Biochemist: A cysteine on an exposed strand, beside a helix and a loop, marks this site on a TfoX N-terminal domain-containing protein from a Chloroflexota bacterium.

The target is: MAKEYLERLSAFVVDATSDLSGNIDLECKHFFSGAALYADGRICVSLTPVGLAIKLPEETKDNLLKDKKAVPLTYFPEGPAKKGYALFVGGVGEGSEMLHGYVKESIEFVLALPAPKRKRK

The starting nanobody, numbered sequentially, is: QVQLQESGGGLVQAGGSLRLSCAASGSSFSTYTLGWYRQAPGKEREFVAGITSGGRTRYADSVKGRFTISRDNAKNTVYLQMNSLKPEDTAVYYCAVAANIGRIVGFTPNGKFDYWGQGTQVTVSS

How do they meet?

Structural biologist: Every structure and binding verdict here is computed, not measured. The binder's CDR3 loop pairs with the strand, Gly102 hydrogen-bonding backbone to backbone with target Cys28, and Ile104 with target Leu26. From CDR2, Arg56 forms a salt bridge with target Asp15. Each mutant alters the incumbent, the best binder so far.

Biochemist: Do glycine 102 to serine and asparagine 110 to tyrosine, both in CDR3, strengthen binding?

Structural biologist: No, predicted binding weakens sharply. No reliable pose emerges. Asn110 had no stable contact, so I suspect serine disturbs Gly102's pairing with target Cys28, but the substitutions aren't separated.

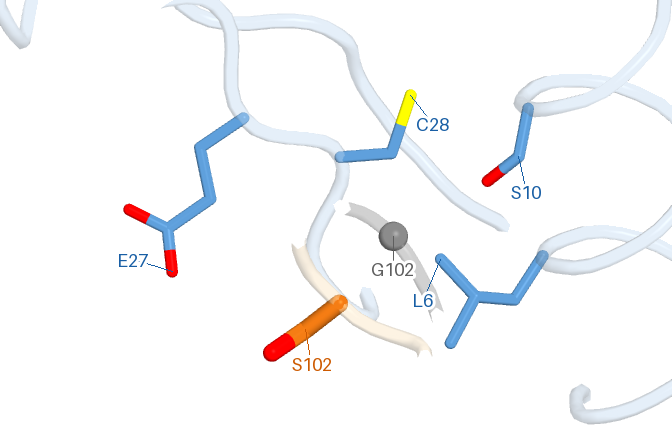
Glycine 102 to serine near target Ser10 and Cys28, with the old side chain gray, the new orange and target residues blue. Dashes in these pictures mark polar contacts in a single prediction; the text follows the consensus of the predictions, so the two can differ.

Biochemist: True or false: glycine 106 to leucine with threonine 108 to glycine, in CDR3, would outperform the incumbent.

Structural biologist: True, by a wide predicted margin. Gly106 had no lasting contact, whereas leucine nestles against target Leu20, Ile24 and Leu26. Position 108 gives up its faint contacts. The pose shifts: binder Thr52 and Arg58 gain hydrogen bonds to target Asp15 and Ser21 respectively, while some polar contacts go, including Arg56's salt bridge. Burying hydrophobic surface plausibly helps, though credit belongs to the pair. This becomes the incumbent.

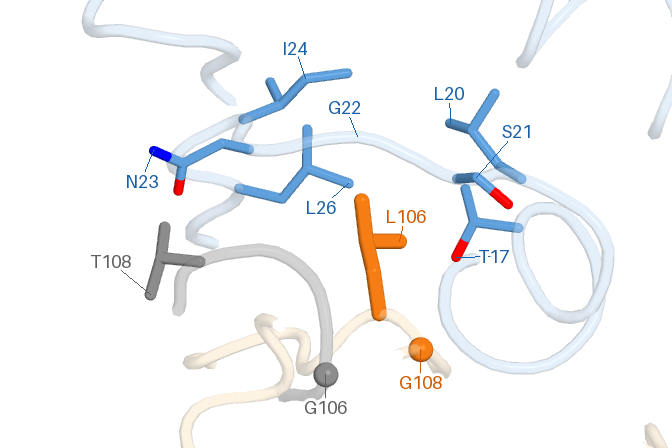
Glycine 106 to leucine and threonine 108 to glycine, with target Leu20, Ile24 and Leu26.

Biochemist: Any binding benefit from arginine 56 to asparagine?

Structural biologist: None, it's a predicted liability. Arginine lies against target Asp15 and Glu97, while asparagine only hydrogen-bonds to Asp15. Losing reach and positive charge between two acids probably outweighs a new salt bridge from binder Arg103 to target Glu27.

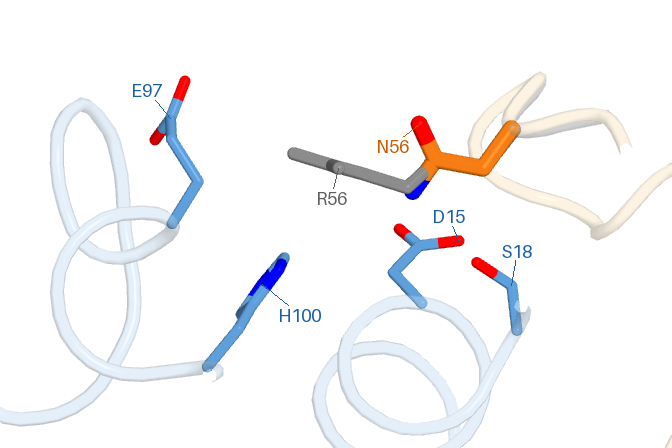
Arginine 56 to asparagine, with target Asp15 and Glu97.

Biochemist: Does isoleucine 104 to phenylalanine weaken or strengthen the grip?

Structural biologist: It weakens it greatly in the model. Isoleucine fits among target Ser10, Val13, Val14, Leu26 and Cys28. Phenylalanine keeps only the Ser10 packing, in a different pose, and its backbone pairs with Cys28 instead of Leu26. The ring seems too bulky for the pocket.

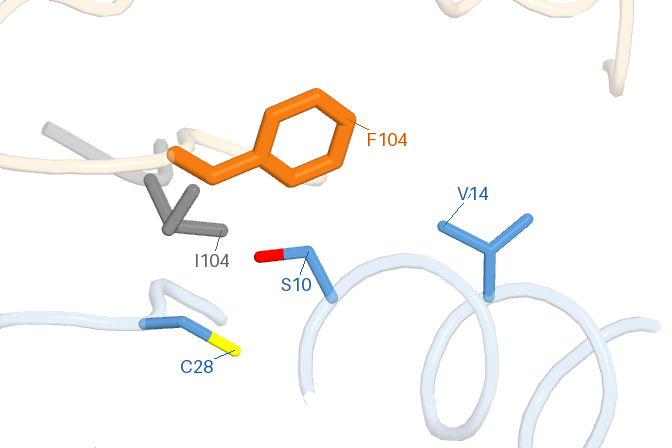
Isoleucine 104 to phenylalanine, with the old binder laid onto the new pose, near target Ser10, Val14 and Cys28.

Biochemist: Does the isoleucine 104 to histidine mutant bind more tightly or more loosely?

Structural biologist: Far more loosely, by prediction. Histidine leaves the hydrophobic pocket for target Leu6, Glu7 and Ser10, hydrogen-bonding to the serine. Its backbone also switches to Cys28, and binder Thr52 and Arg58 lose hydrogen bonds. A polar ring apparently fits poorly too.

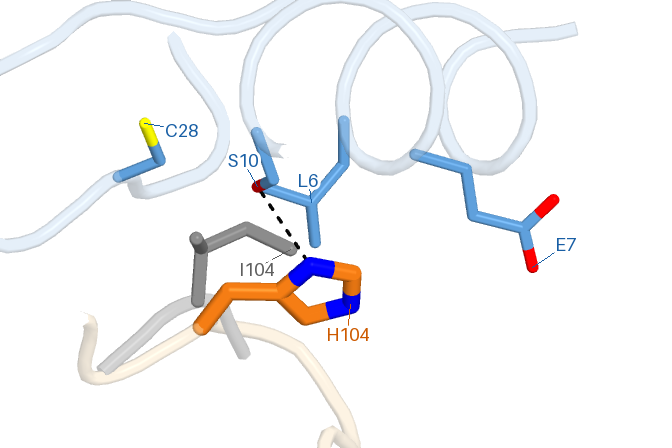
Isoleucine 104 to histidine, with the old binder laid onto the new pose, near target Leu6, Glu7, Ser10 and Cys28.

Biochemist: Would glycine 54 to valine in CDR2, with phenylalanine 107 to arginine in CDR3, tighten or loosen the grip?

Structural biologist: Loosen it severely, the predictions say. Gly54 grazes target Asp15 and Phe107 rests on target Ser18, but the mutant has no dependable pose. Crowding at 54 or lost ring packing at 107 could be responsible.

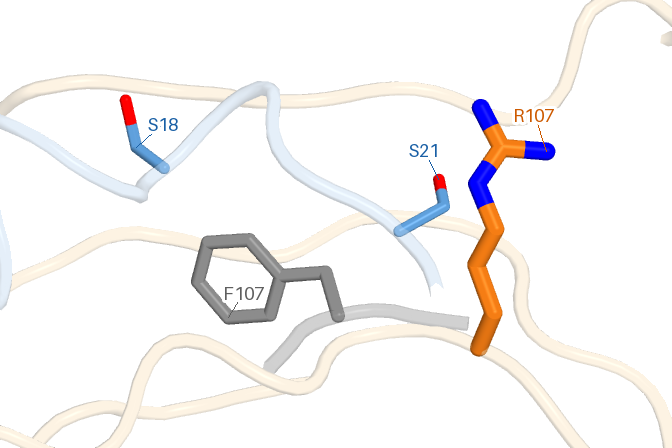
Phenylalanine 107 to arginine, with the mutant laid onto the earlier pose, near target Ser18 and Ser21.

Biochemist: Does arginine 103 to methionine, in CDR3, bring stronger binding?

Structural biologist: No, predicted binding roughly matches the incumbent's. Arginine only brushes target Leu26 in this pose, and methionine leans on target Glu27. The charge seems dispensable, and the incumbent stays.

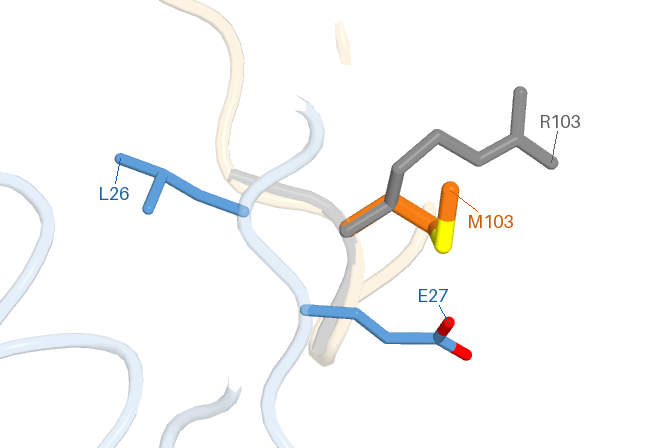
Arginine 103 to methionine, with target Leu26 and Glu27.

Biochemist: True or false: glycine 54 to histidine would outperform the incumbent.

Structural biologist: False, it is expected to fall far short. Where glycine skims target Asp15, histidine presses on both Ala11 and Asp15. Binder Arg56 regains its Asp15 salt bridge, but Arg58 loses its bond to target Ser21. A side chain here may nudge CDR2 out of place.

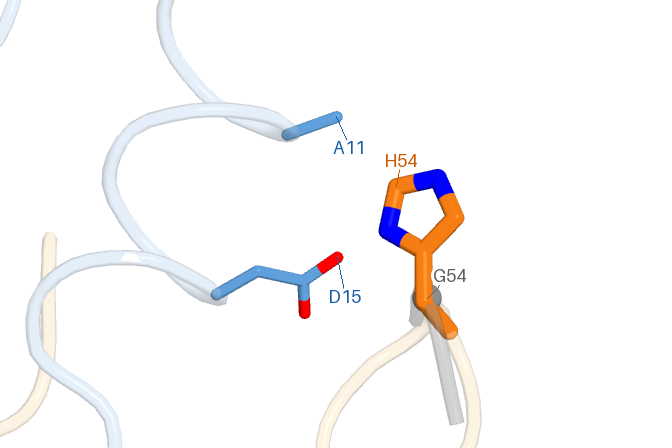
Glycine 54 to histidine, with target Ala11 and Asp15.

Biochemist: Any benefit from arginine 56 to lysine?

Structural biologist: Yes, a predicted benefit. Lysine still lies along target Asp15 and makes a salt bridge with Glu97, which arginine merely touched. It apparently positions its charge better, while keeping the reach asparagine lacked. This is the new incumbent.

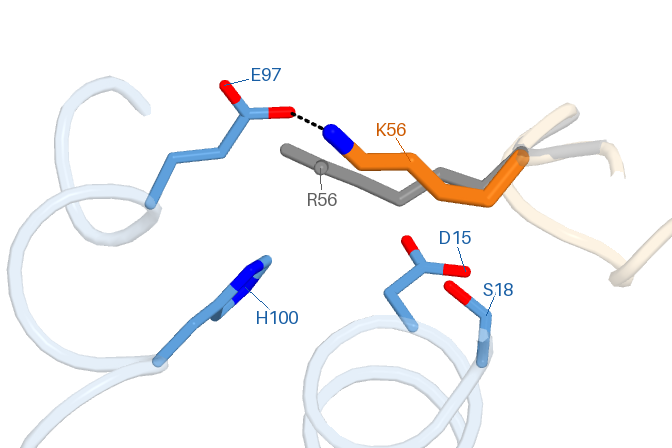
Arginine 56 to lysine, with target Asp15 and Glu97.

Biochemist: Does phenylalanine 107 to proline weaken or strengthen the grip?

Structural biologist: It weakens the modelled grip markedly. Both residues contact target Ser18, but binder Leu106 trades target Ile24 for Thr17, and Arg58 loses its Ser21 bond. Removing the aromatic ring and constraining the backbone may reshape CDR3.

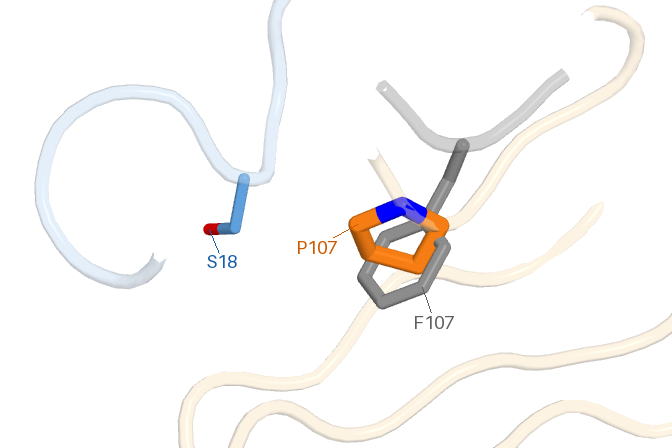
Phenylalanine 107 to proline, with target Ser18.

Biochemist: Is the leucine 106 to phenylalanine mutant tighter or looser?

Structural biologist: Much looser, as computed. The ring keeps leucine's partners and adds target Ser21 and Gly22. However, binder Ile104 slips off target Ser10 and Cys28, and the Arg58 bond to Ser21 breaks. The extra bulk seems to pry other contacts apart.

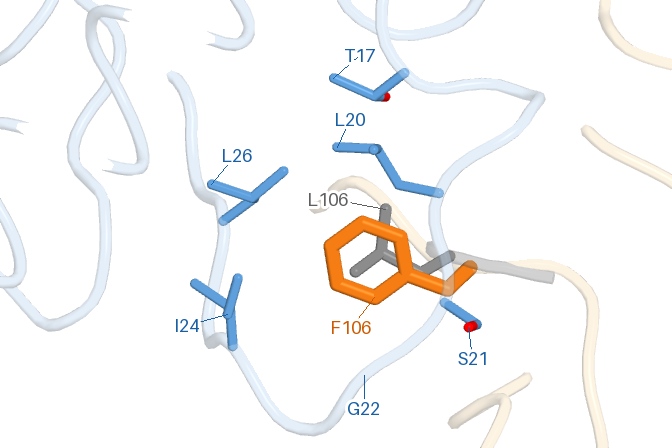
Leucine 106 to phenylalanine, with target Leu20, Ser21, Gly22, Ile24 and Leu26.

Biochemist: Would isoleucine 101 to tyrosine with lysine 112 to threonine, both in CDR3, tighten or loosen it?

Structural biologist: Loosen it considerably, in the model. Tyrosine touches target Glu7 just as isoleucine does, threonine drops lysine's glancing contact with target Asn23, and binder Leu106 loses target Leu20. These modest changes don't explain so large a fall, or show which substitution causes it.

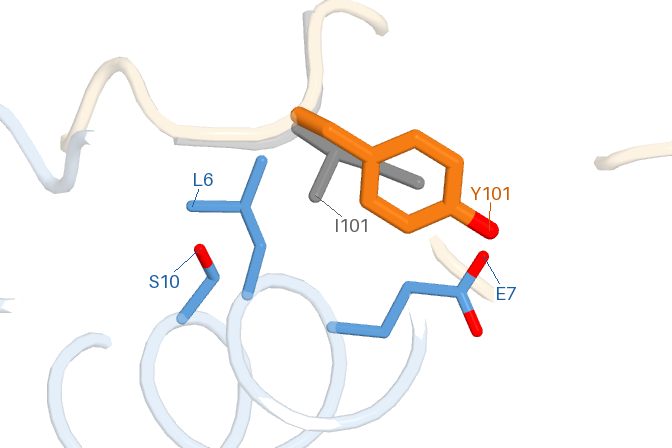
Isoleucine 101 to tyrosine, with target Leu6, Glu7 and Ser10.

Biochemist: Do glycine 54 to aspartate and phenylalanine 107 to leucine bring stronger binding?

Structural biologist: No, computed binding is far weaker. In the incumbent, Gly54's backbone hydrogen-bonds to target Asp15, and aspartate puts a like charge beside that acid. Leu107 doesn't hold target Ser18, and binder Thr52, Lys56 and Arg58 all lose polar contacts. Repulsion is plausible, but either substitution could contribute.

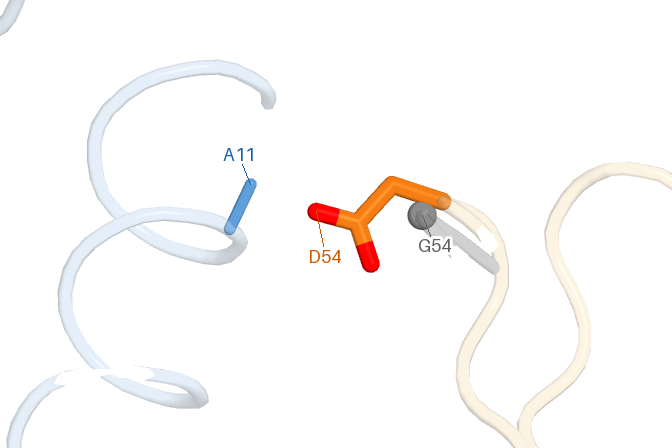
Glycine 54 to aspartate, with the old binder laid onto the new pose, near target Ala11.

Biochemist: True or false: isoleucine 104 to valine would outperform the incumbent.

Structural biologist: False, it is predicted to underperform, though less drastically than the rings. Valine keeps the backbone pairing and packs against target Val13, Val14 and Leu26, but misses Ser10 and Cys28. One carbon shorter, it probably underfills the pocket.

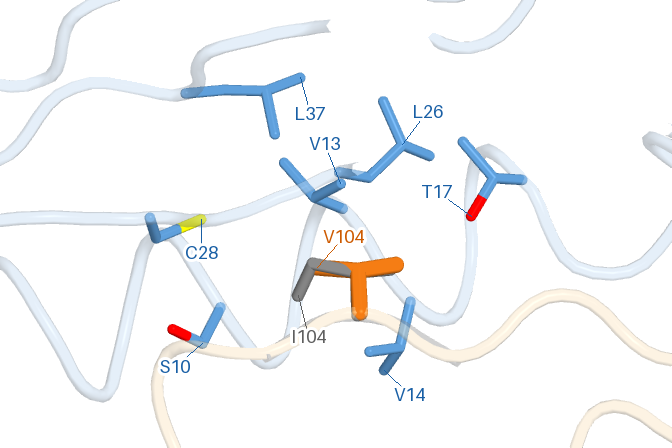
Isoleucine 104 to valine, with target Ser10, Val13, Val14, Leu26 and Cys28.

Biochemist: Any benefit from arginine 103 to valine?

Structural biologist: No predicted benefit, no harm. Both side chains only skim target Leu26 and Glu27, again suggesting a tolerant position. The incumbent stays.

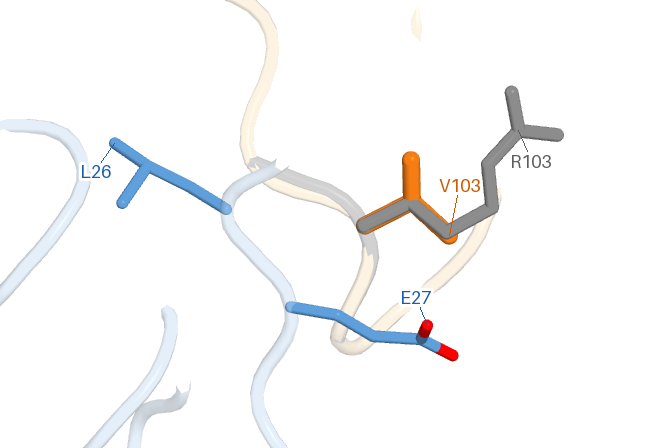
Arginine 103 to valine, with target Leu26 and Glu27.

Biochemist: Which design comes out best?

Structural biologist: The one carrying glycine 106 to leucine, threonine 108 to glycine and arginine 56 to lysine. It has a confidently modelled interface and is predicted to bind far better than the start.

Its sequence is: QVQLQESGGGLVQAGGSLRLSCAASGSSFSTYTLGWYRQAPGKEREFVAGITSGGKTRYADSVKGRFTISRDNAKNTVYLQMNSLKPEDTAVYYCAVAANIGRIVLFGPNGKFDYWGQGTQVTVSS

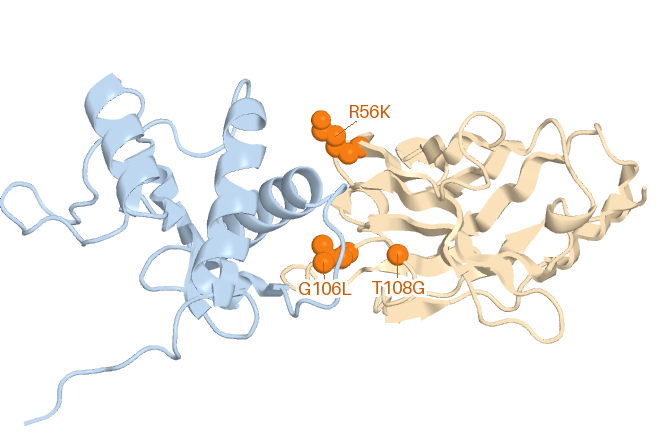
The final complex, with the target pale blue, the binder pale orange and side chains differing from the start as orange spheres.

Biochemist: So what does this target want from a binder?

Structural biologist: The predictions favor closely fitting aliphatic side chains in CDR3: Ile104 between the target's helix and strand, and Leu106, introduced with Gly108, against target Leu20, Ile24 and Leu26. They favor keeping the backbone pairing of Gly102 and Ile104 with the strand, and Phe107 on target Ser18, while position 103 is forgiving. In CDR2, they favor Thr52 and Gly54 bonding to target Asp15, Lys56 reaching Glu97, and Arg58 bonding to Ser21. They disfavor rings at 104 or 106, shortening 104, proline at 107, a short neutral residue at 56, and bulk, or probably negative charge, at 54.